User: What is the target, and where is the site?

Reply: It is a bacterial HEAT repeat domain-containing protein, possibly a single domain of it. The site is mostly helical, running from L48 and L59 across D71 to T78, through a short loop, and on to L88 and F92. Nothing here is measured: all structures and effects are predictions.

User: The target sequence is MATEKDRQIVQMLDALGAPNHSDPATRTESLLRTVGVWEVAHRLRPLLAERPAETTAFLEYLTEKHPAAADRIHILLTATKGEDKELLKREFGGD

The starting nanobody, numbered sequentially, is EVQLVESGGGLVQAGGSLRLSCVASGITIRLHALAWYRQPPGNERDWVATIAPYRTVSADSVKGRFTVSRDNAKNTLYLQMNSLEPEDTATYYCWDFNKQIWGQGTLVTVSS

The predicted pose of the binder on its target:
Amino acid sequence: MATEKDRQIVQMLDALGAPNHSDPATRTESLLRTVGVWEVAHRLRPLLAERPAETTAFLEYLTEKHPAAADRIHILLTATKGEDKELLKREFGGD
Amino acid sequence: EVQLVESGGGLVQAGGSLRLSCVASGITIRLHALAWYRQPPGNERDWVATIAPYRTVSADSVKGRFTVSRDNAKNTLYLQMNSLEPEDTATYYCWDFNKQIWGQGTLVTVSS
């Protein structure tokens, strides 16, 4: 059974190119392992403005299920200028 | 209703200190990522510092001078600003990443 939040999480996993699996938790873990937190943050950046409800639901989901990755993704998303982005990529963009 | 309300701004001399507060209502911020941004007069809004549940980070321009923190019991985000310079003059905003909401802003003016 899908709630609105569950549907939004699946929509975000689709938009982020997460591998296809039967459950969202496996899809999410696979995405994080395959492309890493920097690439996930990079893919999320355009979605922050365009799909705010889905992005909010996904970030809340990450905070609950993958708190260490969520911390790094939130931090990577905060910079709006290139110098700050390079700093954050260097300090928080690896595994 | 979810709200973020900044306070603590004002006029301060160069070299001085100021502590900004951002009080959240309608949400509990303990597990959220929040940030401070500032908008100097006539300029774009710039990132200042971010706090996530387990980490903090500050922009290079304020590192060592500004410290972001939170008090979960008071549901409040803080920005401690030391060694203030005229270039720090701006309206300061807090932002909650999980809810994607801004506060109204608080003005900080640093005079020489």

What does its CDR2 substitution Y54V do?

Reply: Y54 packs against target D71 and hydrogen-bonds to it through the backbone. Predicted binding is about the same. Valine keeps both contacts, suggesting the ring is dispensable, but the starting sequence remains the working design.

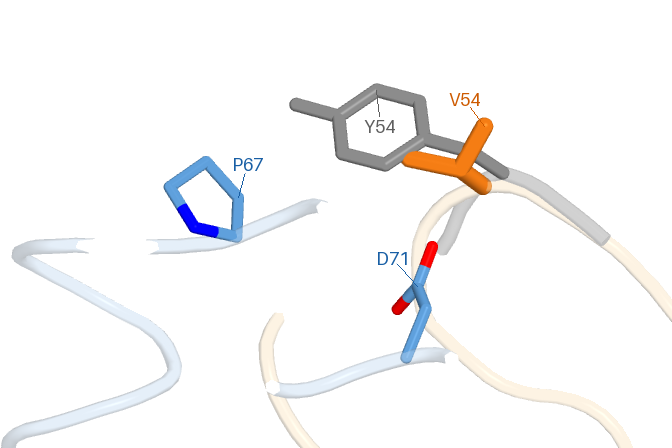
Y54V near target P67 and D71, with the old side chain gray, the new one orange and target residues blue. The close-ups each come from a single predicted structure, whose polar contacts are dashed; some don't hold up in repeat predictions, and the text doesn't count them.

User: And S58R?

Reply: S58 only grazes target L87. Predicted binding hardly changes, so serine stays. The arginine finds no lasting partner.

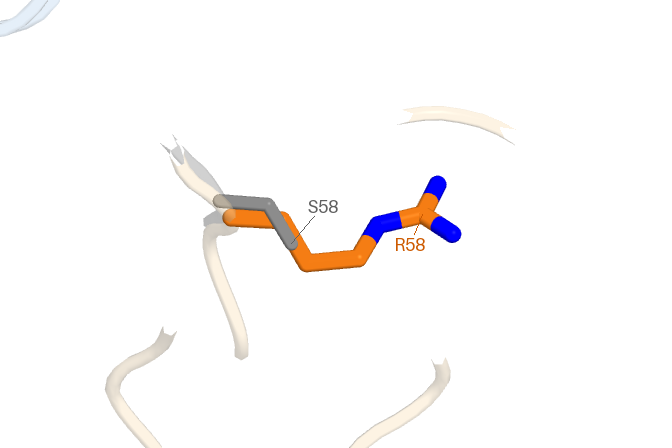
S58R, with no target residue close enough to draw.

User: What about T50I+R55F+F97E?

Reply: T50 packs against target I75 and T78, hydrogen-bonding to the latter. R55 lies against target R72, I75 and F92, and F97 against H74, L77 and T78. The combination is predicted to weaken binding, and no reliable pose emerges. Losing a hydroxyl or putting charge beside leucine could hurt, but neither is isolated.

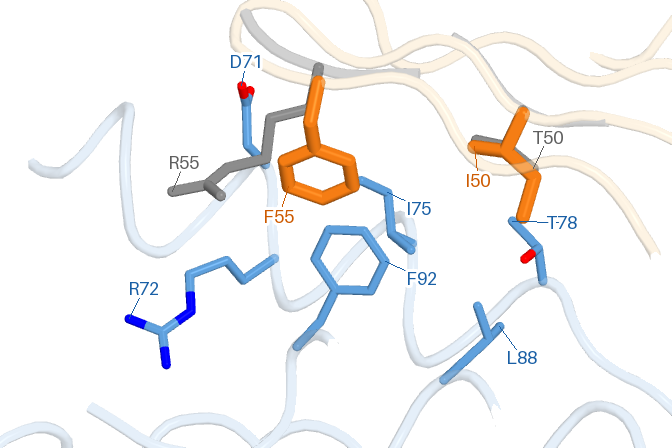
T50I+R55F laid onto the earlier pose, near target R72, I75, T78 and F92.

User: What does A33V do in CDR1?

Reply: A33 rests on target H74. Predicted binding is stronger, and A33V enters the working design. Valine touches the same histidine, probably filling the space more snugly.

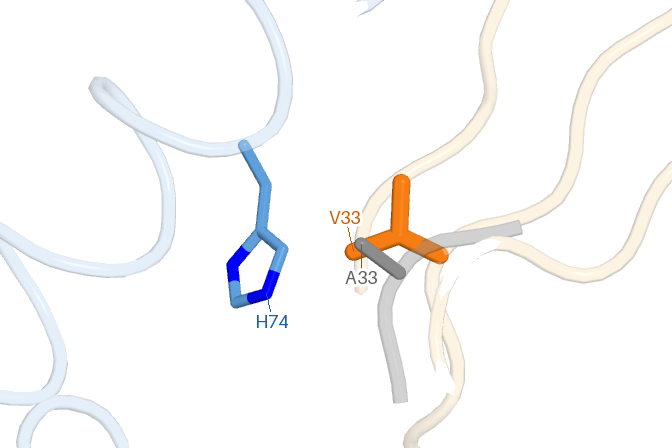
A33V beside target H74.

User: And T50Y?

Reply: T50 packs against target T78 and hydrogen-bonds to it. With tyrosine, predicted binding is much weaker. The pose becomes uncertain, perhaps because the ring cannot fit.

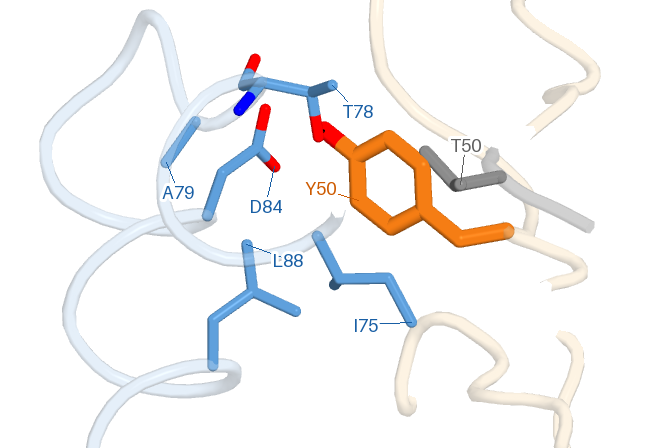
T50Y near target I75, T78 and L88.

User: How does N98T fare in CDR3?

Reply: N98 brushes target T56 and E60. The substitution is predicted to weaken binding. Threonine keeps those faint contacts and adds one with target H74, which does not explain the loss.

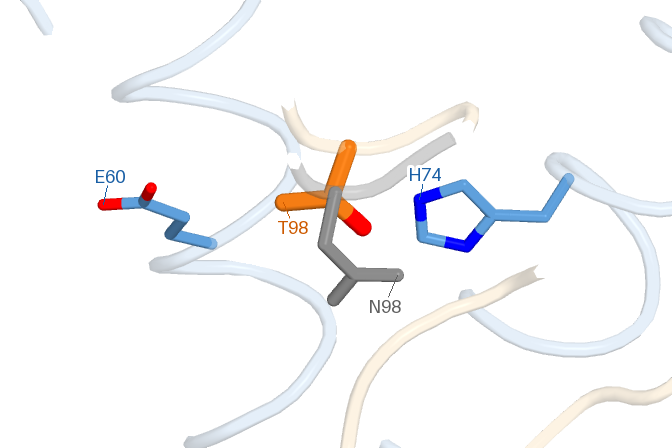
N98T near target E60 and H74.

User: What about T50N?

Reply: This replaces the hydroxyl-bearing partner of target T78 with an amide. Predicted binding is far weaker, with no dependable pose. Polarity alone seems insufficient here.

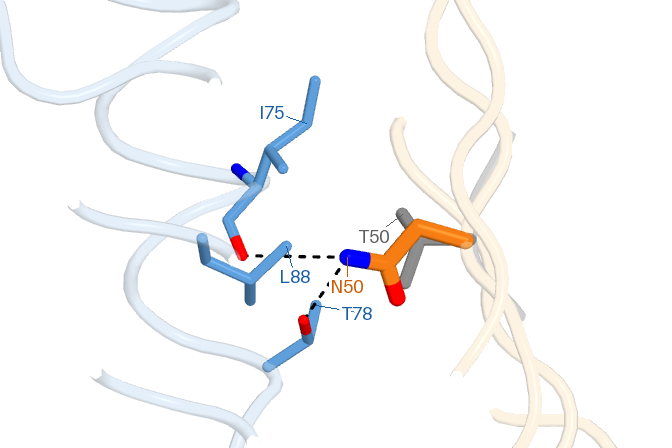
T50N near target I75, T78 and L88.

User: And T50M?

Reply: The same threonine against target T78 gives way to a flexible, nonpolar chain. This is predicted to weaken binding greatly, and the pose is again unresolved. All three single replacements are larger than threonine, so the spot probably needs its compact shape, its hydroxyl, or both.

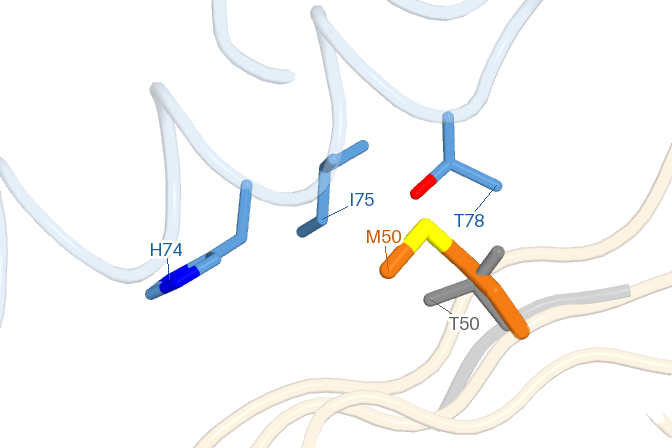
T50M near target H74, I75 and T78.

User: What does F97L do?

Reply: In the working design, F97 sits among target L48, L59, H74 and L77. Predicted binding is weaker with leucine. No trustworthy pose results; a smaller side chain may underfill this largely hydrophobic pocket.

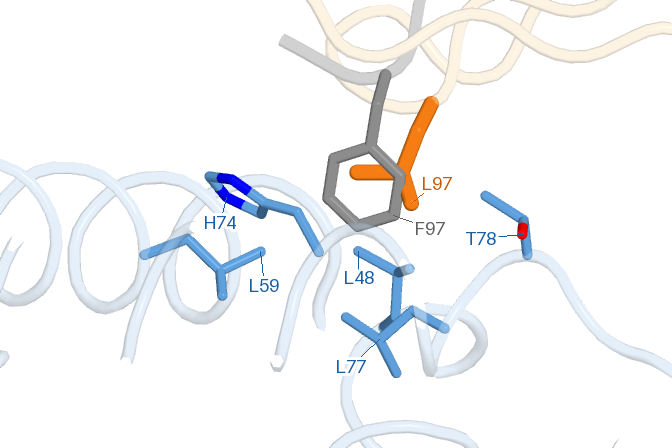
F97L among target L48, L59, H74 and L77.

User: And Y54T?

Reply: Y54 now makes only slight contact with target D71. Predicted binding is essentially unchanged, so tyrosine stays. Threonine hydrogen-bonds to D71, but an exposed bond may gain little over bonding to water.

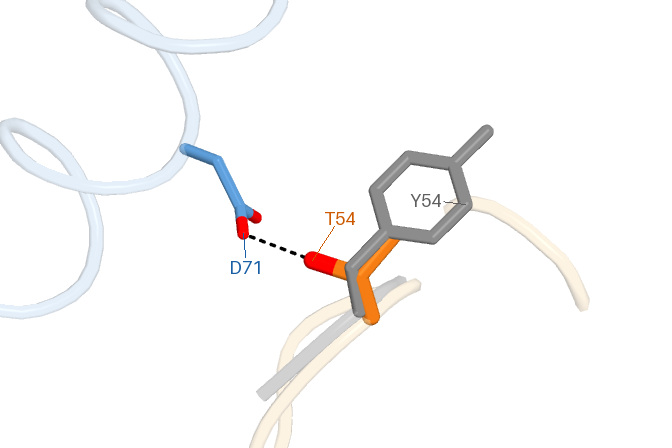
Y54T beside target D71.

User: What about A52V?

Reply: A52 packs against target I75. Valine is predicted to strengthen binding greatly and joins the working design. It reaches target D71 as well as I75, while the nanobody's F97 gains contact with target T78. The added methyl groups likely fill a gap against the helix.

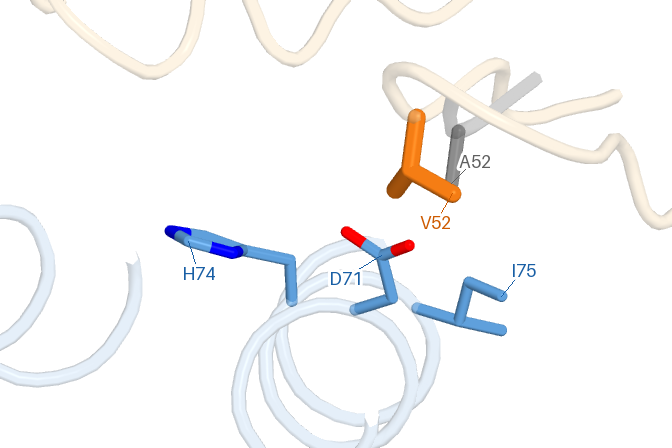
A52V near target D71, H74 and I75.

User: How does V33L+Y54R+F97Y fare?

Reply: V33 rests on target H74, Y54 skims D71, and F97 occupies its leucine-lined pocket. Predicted binding is much weaker, and the nanobody cannot be placed reliably. Crowding at 33 or a buried hydroxyl at 97 is plausible, but the trial cannot separate them.

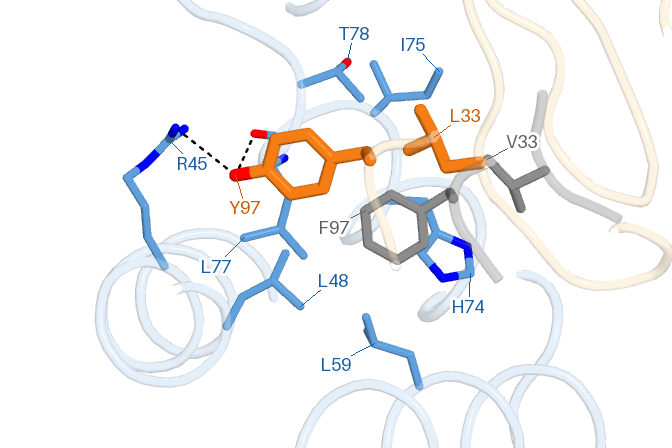
V33L+F97Y near target L48, L59, H74 and L77.

User: And V57Y+F97L+N98D?

Reply: V57 packs against target I75, L88 and F92, F97 fills its pocket, and N98 brushes target T56 and E60. Together they are predicted to weaken binding sharply, leaving the pose uncertain. F97L is unfavorable alone, and aspartate near target E60 might add repulsion.

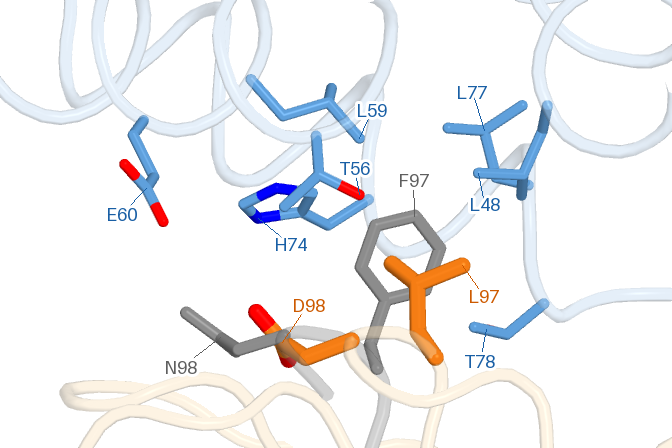
F97L+N98D near target L48, T56, L59, E60 and L77.

User: What does V57W do?

Reply: V57 meets the hydrophobic patch of target I75, L88 and F92. Predicted binding is weaker. Tryptophan keeps those partners and adds target E91, so its bulk probably fits less well despite the extra reach.

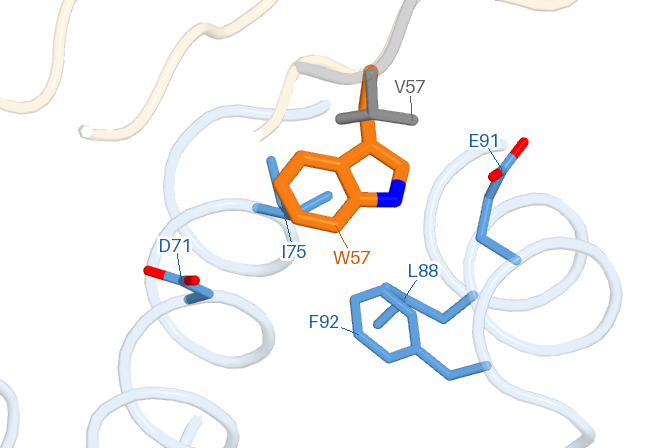
V57W near target I75, L88, E91 and F92.

User: And Y54I?

Reply: Y54 has just its glancing contact with target D71. Isoleucine is predicted to weaken binding. It is equally peripheral, though the nanobody's Y37 and W47 gain contacts around target T78 and T80, while its T50 loses I75 and its F97 loses T78. Since valine and threonine are neutral at 54, the cause is unclear.

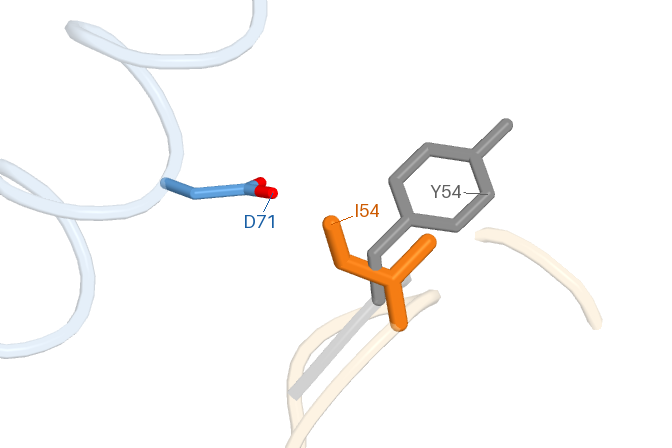
Y54I beside target D71.

User: What about V52H+A59W+F97I?

Reply: V52 packs against target D71 and I75, A59 grazes D84, and F97 lies in its pocket. Predicted binding is far weaker, with no credible pose. Disturbing two well-packed positions may be responsible, though the tryptophan could also contribute.

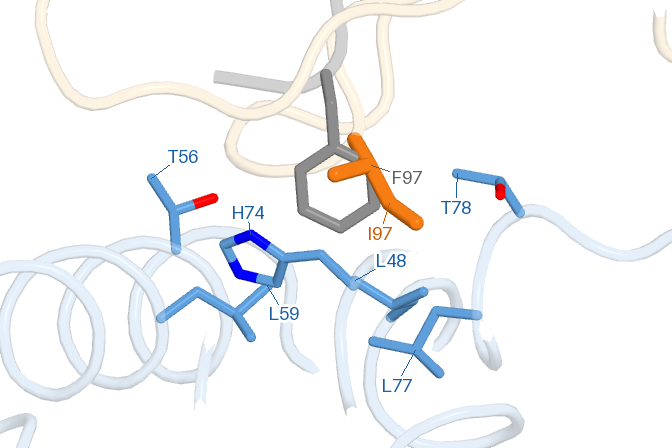
F97I near target L48, L59, H74 and L77.

User: And P53R+Y54R+R55I?

Reply: P53 and Y54 lightly touch target D71, while R55 lies against I75 and F92. Predicted binding is stronger, and all three enter the working design. R53 forms a salt bridge with target D71, I55 packs against D71, I75 and F92, and R54 has no stable partner. Charge pairing and hydrophobic packing could both help, but neither is tested alone.

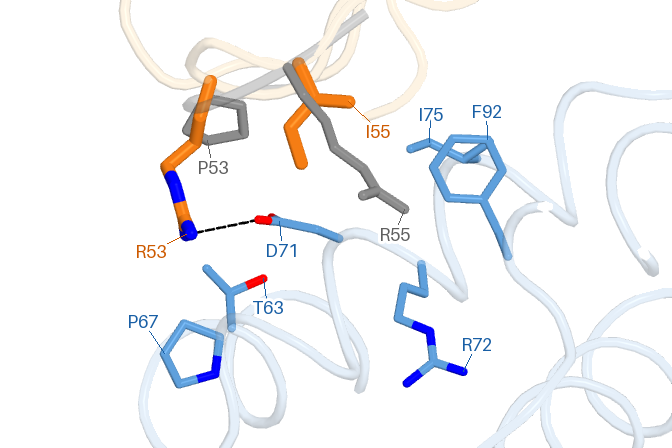
P53R+R55I near target D71, I75 and F92.

User: How does V33I+R53Y+F97G fare?

Reply: V33 touches target H74, R53 pairs with D71, and F97 fills its pocket. The set is predicted to weaken binding severely, and no pose is convincing. Emptying the pocket and removing the salt bridge are likely contributors.

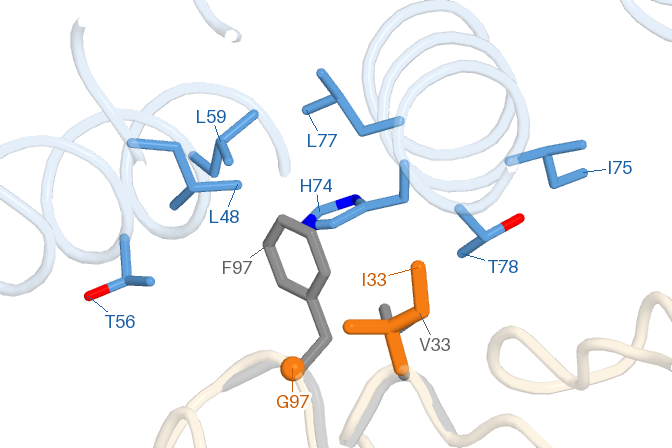
V33I+F97G laid onto the earlier pose, near target L48, L59, H74 and L77.

User: What about V52T+R53W+I55V?

Reply: V52 packs against target D71 and I75, R53 pairs with D71, and I55 covers both plus F92. Predicted binding is weaker. T52 keeps its packing and adds a hydrogen bond to target D71, which R54 now touches, but W53 and V55 make only faint contacts. The lost salt bridge and looser packing may outweigh the gains.

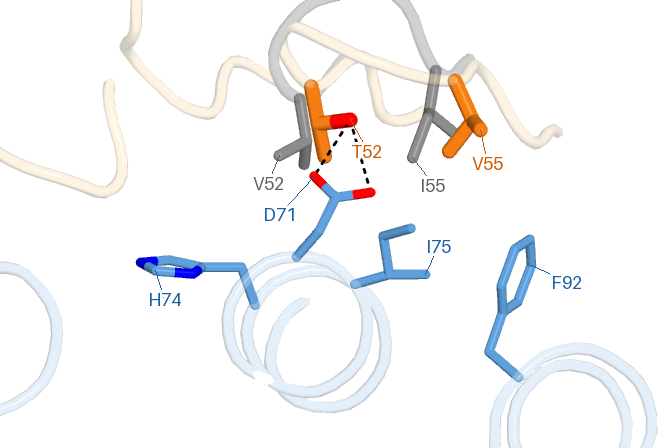
V52T+I55V near target D71, I75 and F92.

User: Which design is best overall?

Reply: The one carrying A33V+A52V+P53R+Y54R+R55I. Its predicted binding is much stronger than the start's, and its modelled interface is confident.

Its sequence is EVQLVESGGGLVQAGGSLRLSCVASGITIRLHVLAWYRQPPGNERDWVATIVRRITVSADSVKGRFTVSRDNAKNTLYLQMNSLEPEDTATYYCWDFNKQIWGQGTLVTVSS

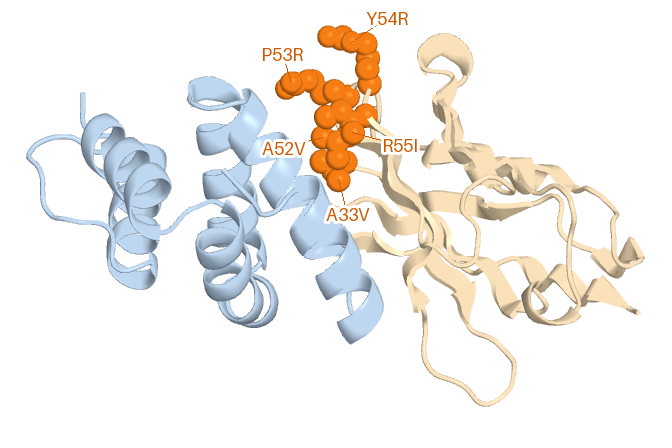
The final complex, target pale blue and nanobody pale orange, with side chains that differ from the start as orange spheres.

User: What does this target want from a binder?

Reply: The predictions favor close, modestly sized packing along the target's D71 to T78 stretch: valine at nanobody position 33 against H74, valine at 52 against D71 and I75, and threonine at 50 bonded to T78. They favor phenylalanine at 97 in the pocket of target L48, L59, H74 and L77, and valine over tryptophan at 57 against I75, L88 and F92. Arginine at 53 facing target D71 and isoleucine at 55 are supported only as part of a group.

The nanobody's framework also contributes, though no trial tests these contacts: Y37 and W47 hydrogen-bond to target T78, while D46 and K63 form salt bridges with target K81 and E91.

The predictions argue against enlarging 50, shrinking 97 or adding bulk at 57, and suggest keeping asparagine at 98. The peripheral positions 54 and 58 offer no gain in the single substitutions tried.